# Fitting a minibinder to an M20/M25/M40 family metallo-hydrolase

This site on an M20/M25/M40 family metallo-hydrolase from a Chloroflexota bacterium poses two chemical problems: covering a hydrophobic helix face bordered by charges, and satisfying the backbone hydrogen bonds of a neighboring strand. All structures and binding effects here were calculated, and would need checking at the bench.

Target sequence: MIGAVGEEAASPGAAHLRAQFARPDYLLVGEPSGWERVTLGYKGSAWFELTVRRAISHSAGEAAAAPEQAAAAWQRLQAWAREFNTGRERTFDQVTPLLRSMHSENDGLEEIARLQICLRLPEGMHAAVADDVVRMLSGPEVTVTARGEALPAYRAAKNTPLVRAALAAIRTAGGQPQFVLKTGTSDLNILGPLWDCPAAAYGPGDSALDHTPHEHLSLREYARSVSVLRALIEGLATPSSYSR

Starting 63-residue minibinder: MTEKELEKLKKELAEIFEEMYDKVFKEFKGYSSLKIAVAFNNELVFYNLSPDGIEIEEKKFKK

Modelled complex:
Amino acid sequence: MIGAVGEEAASPGAAHLRAQFARPDYLLVGEPSGWERVTLGYKGSAWFELTVRRAISHSAGEAAAAPEQAAAAWQRLQAWAREFNTGRERTFDQVTPLLRSMHSENDGLEEIARLQICLRLPEGMHAAVADDVVRMLSGPEVTVTARGEALPAYRAAKNTPLVRAALAAIRTAGGQPQFVLKTGTSDLNILGPLWDCPAAAYGPGDSALDHTPHEHLSLREYARSVSVLRALIEGLATPSSYSR
Amino acid sequence: MTEKELEKLKKELAEIFEEMYDKVFKEFKGYSSLKIAVAFNNELVFYNLSPDGIEIEEKKFKK
Repeated sequence: MIGAVGEEAASPGAAHLRAQFARPDYLLVGEPSGWERVTLGYKGSAWFELTVRRAISHSAGEAAAAPEQAAAAWQRLQAWAREFNTGRERTFDQVTPLLRSMHSENDGLEEIARLQICLRLPEGMHAAVADDVVRMLSGPEVTVTARGEALPAYRAAKNTPLVRAALAAIRTAGGQPQFVLKTGTSDLNILGPLWDCPAAAYGPGDSALDHTPHEHLSLREYARSVSVLRALIEGLATPSSYSR
Repeated sequence: MTEKELEKLKKELAEIFEEMYDKVFKEFKGYSSLKIAVAFNNELVFYNLSPDGIEIEEKKFKK
């Protein structure tokens, strides 16, 4: 596999990384899935900074103050997402705008408002489309700057030797295997498209608690996950029974 | 997962691959090879298994 840090599908480094490492037979991404679940996919992401600058001509309560213009752009983006999502029941199939931070400042001569926005992208929505939409909805008074590299959503193939070995391993460990599609982004979004090999994410921990104040990992779940990984790896190295 | 928990898992995976190689892969006595990439956090680990032995390659990368 690829050893690049920060590599994204659209980045200039993708071609470099592809040339540096040979394609593996299998790719396993060690992200939390829960010990009896296998993650097959992750939504994409695209990050933007929206900046509004306004020279202060007077202090009257104008509707077009820089923070108000930024908020209006955000509201238009949210409205667009609600319309796009009409009829899309699963979060994995939706576009989800997230306002990660906002900041404004005023030095008496100029107002500046900045928003940090992430779009969580569904399968099929190209990063360039997301970029076009954000720029259109922001309007001429808002400067839009893409931040970092956008990642498309990725979904691994379900019927592969890797996935079959994972399901068998979970059953051997006493679990009832389940597939998961995640609403976040992971290394699978970066690494999966590079090689188009059997891939999945699996690891100890509850992804619902990832990056929260309550994130935790029980020793029992860890031990179960290691047992599953051992059986999975042994299954990949051992010729499987083929006709069932 | 914390960084300590991730390092523990990485160590256990290396042990699993080494044990599995000794137990299963060598007994086939063929020329087949198997290359498994495992990514976790900011690292990629390649487990390269062949009749000549196991090679483990670790590379770091940024998110």

The starting binder laid its helix against the target's and paired its first strand with target residues 25–30. Each design was compared with the best so far, the working design. Substitutions always refer to the binder.

## 1. F28I

Binder F28, in a loop, rested on target T238 and P239. Isoleucine was predicted to be harmless and was not kept. It reached the same partners, suggesting that the ring was dispensable.

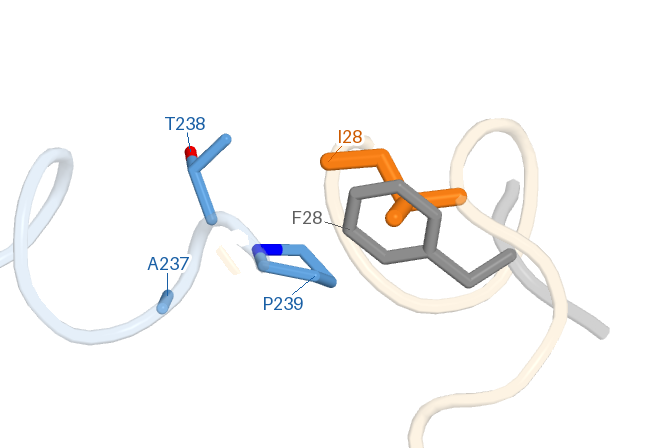
F28I beside target A237, T238 and P239, with the old side chain gray, the new one orange and target residues blue. In every panel, a dashed line is a polar contact in that particular model; the text goes by what most predictions agree on, which may be fewer bonds.

## 2. F17Y/K60L/F61Y

The binder's helical F17 touched target I233, K60 in the third strand had no lasting partner, and loop residue F61 lay against target D187. The combination scored below the working design. Y17 still met I233, L60 stayed unengaged, and Y61 hydrogen-bonded to D187 while reaching target L17 and L191. The added contacts did not explain the decline.

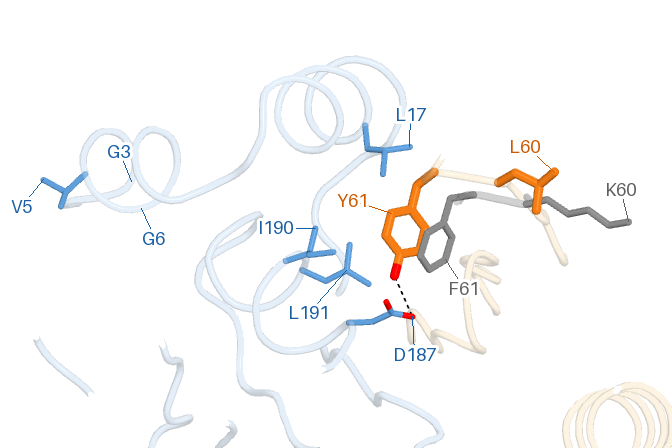
F61Y and K60L, with target L17, D187, I190 and L191.

## 3. L9F

L9, in the binder helix, contacted target P204 and Y222. Predicted affinity held steady with phenylalanine. The ring reached target L229, but binder L13 lost that contact and the backbone hydrogen bond to Y222 disappeared, so gains and losses may have canceled.

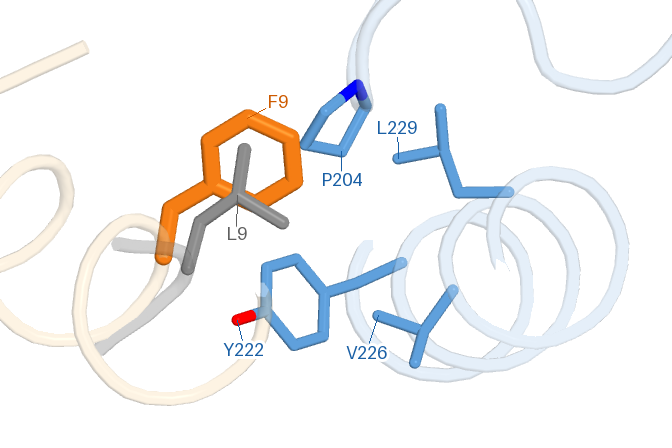
L9F among target P204, Y222, V226 and L229.

## 4. L9M/E19F/V24I

Along the binder helix, L9 touched target P204 and Y222, E19 formed a salt bridge with target R230, and V24 met target A237. This design scored level with the working design. M9 added target V226 and L229, F19 found no stable partner, and I24 moved to target E234. The salt bridge was apparently expendable, at least in this combination.

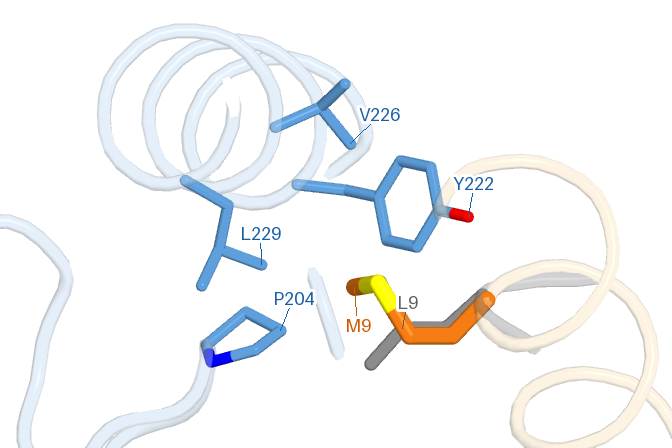
L9M with target P204, Y222, V226 and L229.

## 5. F17Y

Here only binder F17, the helical neighbor of target I233, was changed. Predicted affinity fell sharply. Tyrosine kept that contact, while binder M20 lost target A237. The hydroxyl may have been buried without a hydrogen-bond partner, which could also have contributed to the decline in design 2.

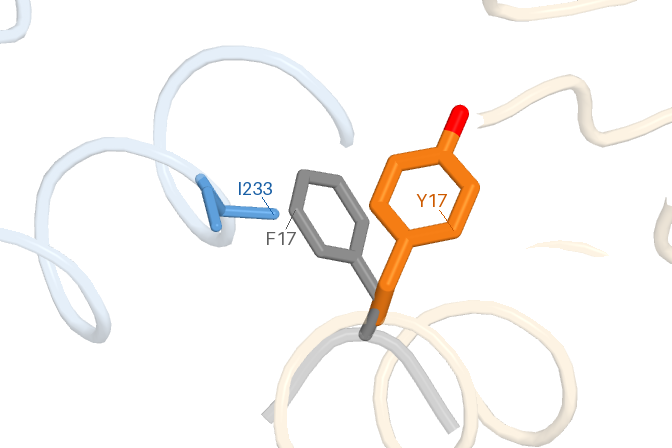
F17Y next to target I233.

## 6. K8L

Early in the binder helix, K8 leaned on target Y222. Leucine was expected to leave affinity about unchanged. Only a hydrogen bond from its backbone to Y222 was seen, so the lysine's packing probably contributed little.

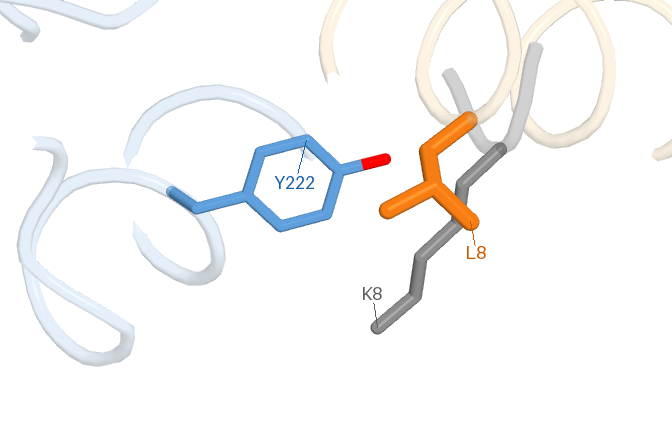
K8L next to target Y222.

## 7. I16D/M20R/I36K

In the binder helix, I16 covered target R230 and I233, and M20 covered I233, E234 and A237. I36, in the first strand, met target Y26 and L236. The design scored far below the working design, and no reliable binding arrangement emerged. Charges are costly to bury and probably disrupted this hydrophobic patch, though no single substitution could be blamed.

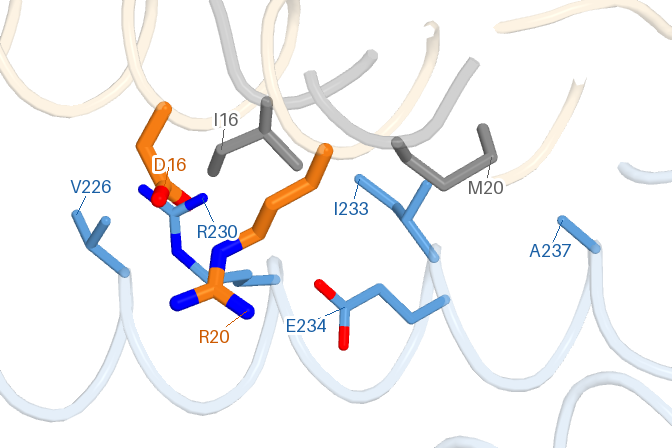
M20R and I16D overlaid on the earlier design's pose, near target R230, I233, E234 and A237.

## 8. A37I

Binder A37, in the first strand, touched target P24 and shared backbone hydrogen bonds with target Y26 and L28. Isoleucine was predicted to be very harmful, and the binder could not be placed with confidence. Strand pairing likely held this position too close to the target for a branched side chain.

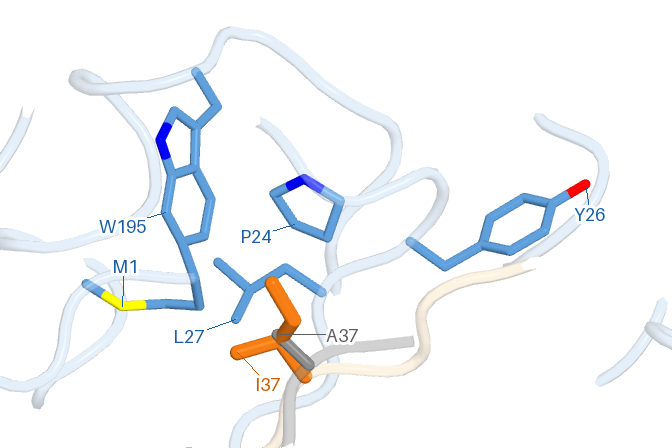
A37I overlaid on the earlier design's pose, near target P24, Y26, L27 and W195.

## 9. F46Y

F46, in the binder's second strand, sat against target F21 and W195. With tyrosine, predicted affinity rose, and this became the working design. Y46 contacted target A22 and hydrogen-bonded to its backbone. Binder K59 also bonded to the backbone of target Q20, and binder F61 reached F21. Unlike at position 17, the added hydroxyl seemed to find a partner, a plausible source of the gain.

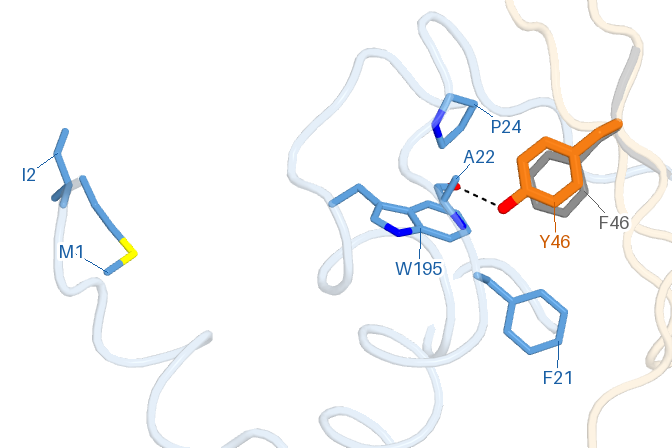
F46Y among target F21, A22, P24 and W195.

## 10. L44V

In the working design, second-strand L44 touched target F21 and W195. Valine scored about the same and was not adopted. It retained both partners and added target L191, so a shorter hydrophobic side chain seemed sufficient.

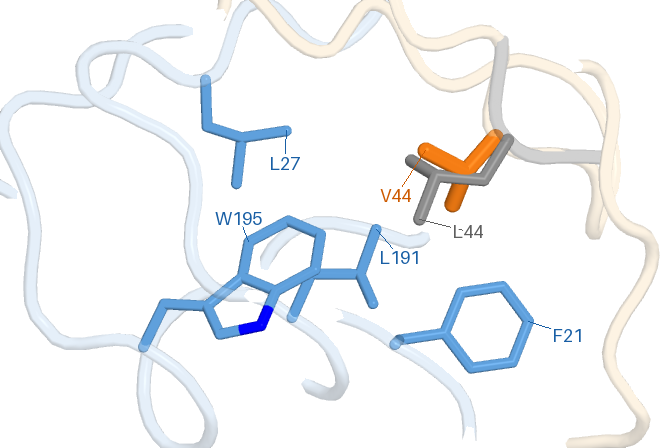
L44V with target F21, L27, L191 and W195.

## 11. K35H/F40K/N42Y

In the binder's first strand, K35 touched target P24 and paired with the backbone of D25 and Y26, while F40 met target G30. The backbone of loop residue N42 bonded to target D187. Together the substitutions were expected to reduce affinity. H35 kept the pairing, K40 gained a salt bridge to target E31, and Y42 reached target I190. However, the binder helix lost target P204 and L229, which may have outweighed those additions.

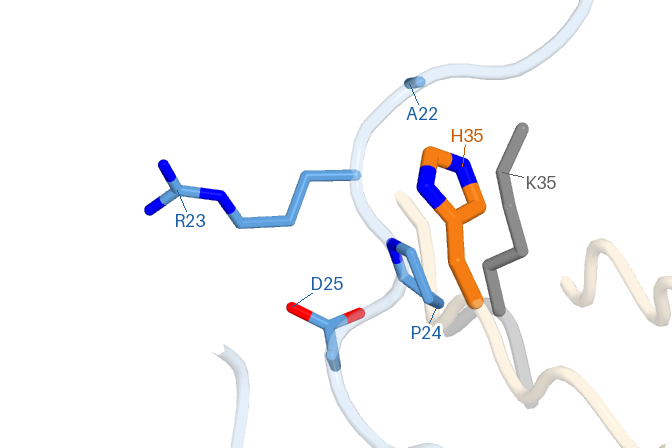
K35H beside target A22, R23, P24 and D25.

## 12. Y31F/K35R/Y46F

Binder loop residue Y31 had no regular partner, K35 paired with target D25 and Y26, and Y46 bonded to target A22. Predicted affinity dropped steeply, and the binder shifted. F31 met target L236 and A237, F46 lay on target F21, L191 and W195, and R35 now paired with Y26 and L28. This slipped strand register, along with lost helix contacts to target P204, may explain the drop, but its trigger was unclear.

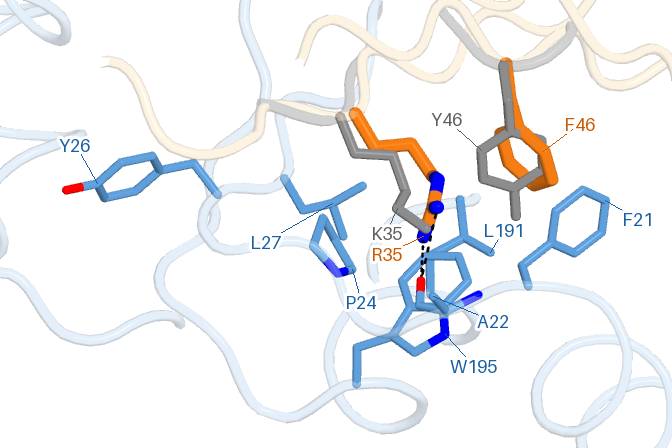
K35R and Y46F, with the old binder overlaid on the new pose, near target F21, A22, P24, Y26 and W195.

## 13. I16Y

The binder's helical I16 lay across target R230 and I233. Tyrosine was expected to reduce affinity greatly. It hydrogen-bonded to target E234 and the R230 backbone, but left I233, and binder E19 lost its salt bridge. The polar bonds were probably a poor trade for a snug aliphatic fit.

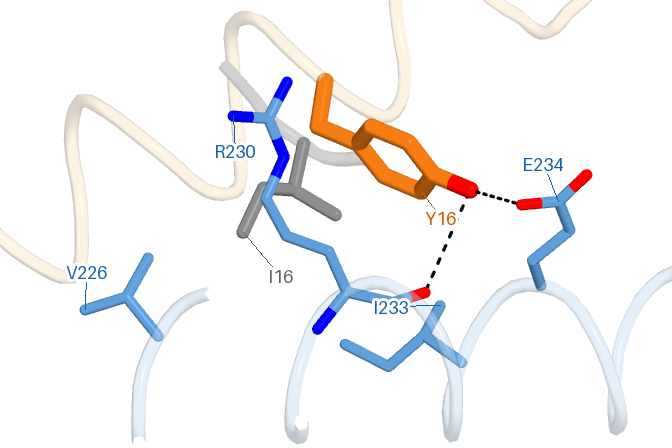
I16Y among target V226, R230, I233 and E234.

## 14. I16V/L34A/Y46A

Binder I16 covered target R230 and I233, first-strand L34 touched target D25, Y26, A237 and Y242, and Y46 bonded to target A22. The result scored far below the working design. V16 lost I233, A34 only grazed D25, and A46 met target F21 without the A22 bond. Shrinking all three likely removed too much packing, though their individual shares were unknown.

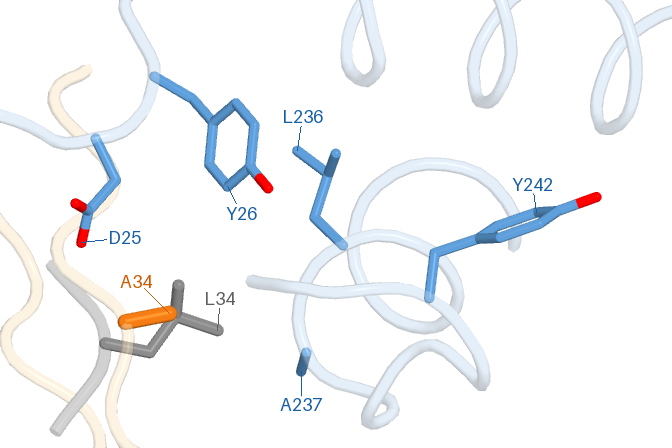
L34A with target D25, Y26, L236, A237 and Y242.

## 15. L34R/K35M/A39F

In the binder's first strand, L34 nestled among target D25, Y26, A237 and Y242, K35 touched target P24, and A39 met target V29 while pairing with L28 and G30. The set was predicted to be harmful. M35 and F39 preserved the pairing, and F39 added target D187 and L191. R34 exchanged its packing for a hydrogen bond to the target L236 backbone, one possible cause of the decline.

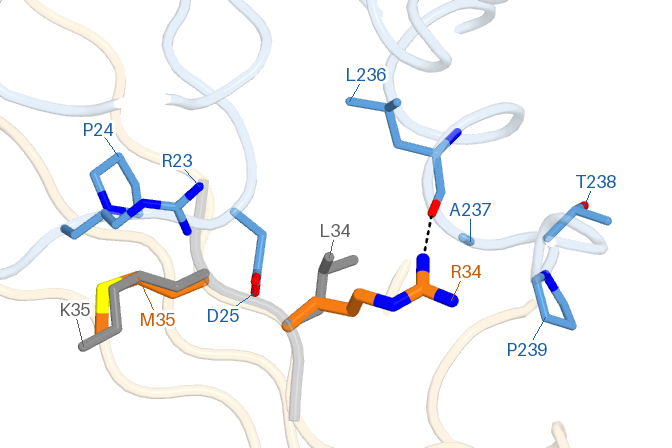
K35M and L34R near target P24, D25, L236 and A237.

## 16. E12K

Binder E12, in the helix, touched target Y222 and V226. Reversing its charge barely moved predicted affinity. K12 kept only V226, suggesting that neither the charge nor the Y222 contact mattered much.

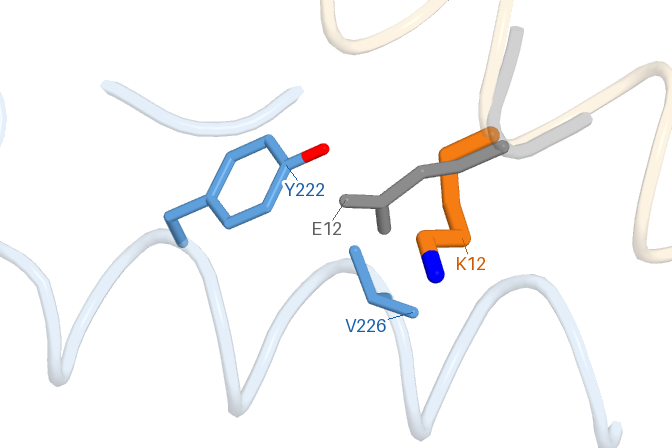
E12K beside target Y222 and V226.

## 17. L13V/A37R/L44V

The binder's helical L13 met target L229, A37 paired with target Y26 and L28, and L44 touched target F21 and W195. Predicted affinity plunged, and no dependable complex was found. L44V alone had been neutral, and position 37 had already rejected isoleucine, so A37R was the likeliest cause, although L13V could have contributed.

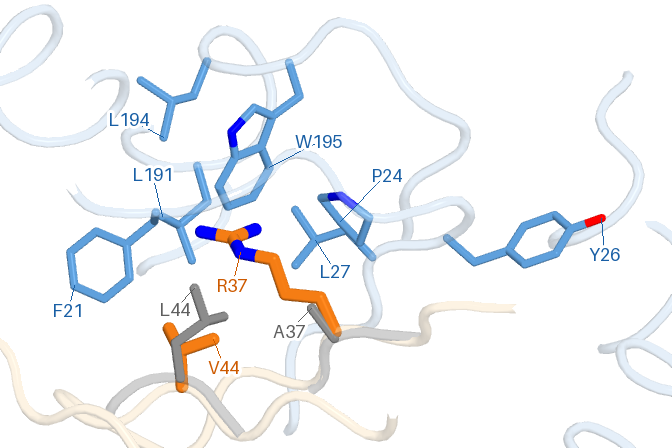
A37R and L44V overlaid on the earlier design's pose, near target F21, P24, Y26, L27 and W195.

## 18. M20I/K35R/N41K

The binder's helical M20 covered target I233, E234 and A237, K35 paired with target D25 and Y26, and loop residue N41 brushed target D187. This combination scored above the working design and replaced it. I20 kept I233 and E234, and K41 still only skimmed D187. R35 held the original pairing and added a hydrogen bond to the target R23 backbone. That bond may have helped, but the substitution was never tested alone and had also appeared in design 12, which fared much worse.

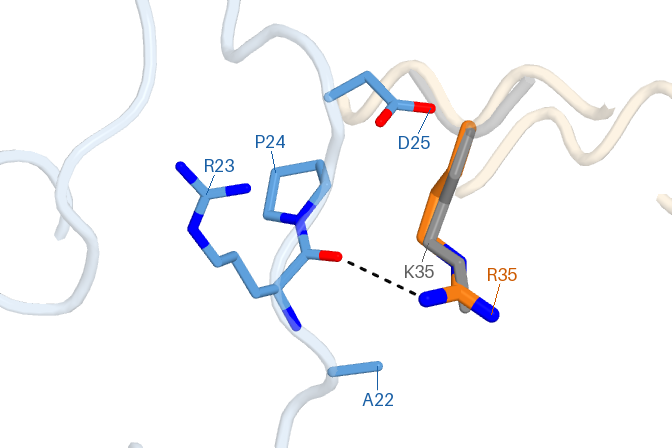
K35R beside target A22, R23, P24 and D25.

## What this target wants from a binder

The best design overall was design 18, carrying M20I/K35R/N41K/F46Y. It scored above the start, and its interface was modelled with confidence.

Final sequence: MTEKELEKLKKELAEIFEEIYDKVFKEFKGYSSLRIAVAFKNELVYYNLSPDGIEIEEKKFKK

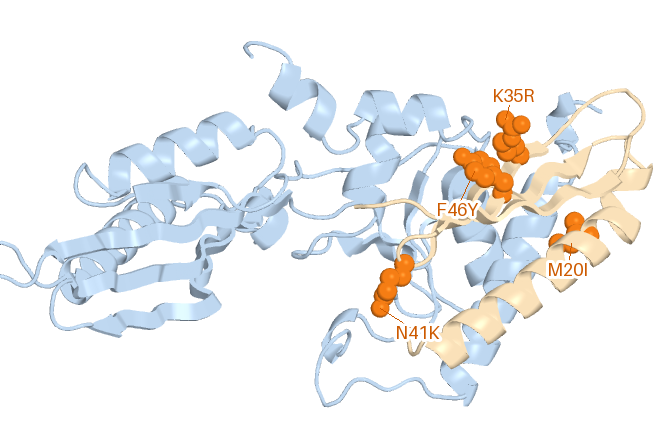
The final complex, with the target pale blue, the binder pale orange and side chains that differ from the start as orange spheres.

The predictions favored hydrophobic packing around target I233 and L236, with isoleucine at binder position 16, phenylalanine at 17, and aliphatic residues at 20, 34 and 36. They also favored keeping binder positions 35, 37 and 39 paired in register with the target strand, with a small alanine at 37. Tyrosine at 46, bonded to the target A22 backbone, was the only gain traced to a single substitution. Arginine at 35 was favored only as part of a group.

Binder positions 8, 9, 12, 28 and 44 tolerated the single substitutions tried, without predicted gain. The predictions argued against bulk at 37, tyrosine at 16 or 17, and combinations that put charges into the hydrophobic patch or trimmed its side chains.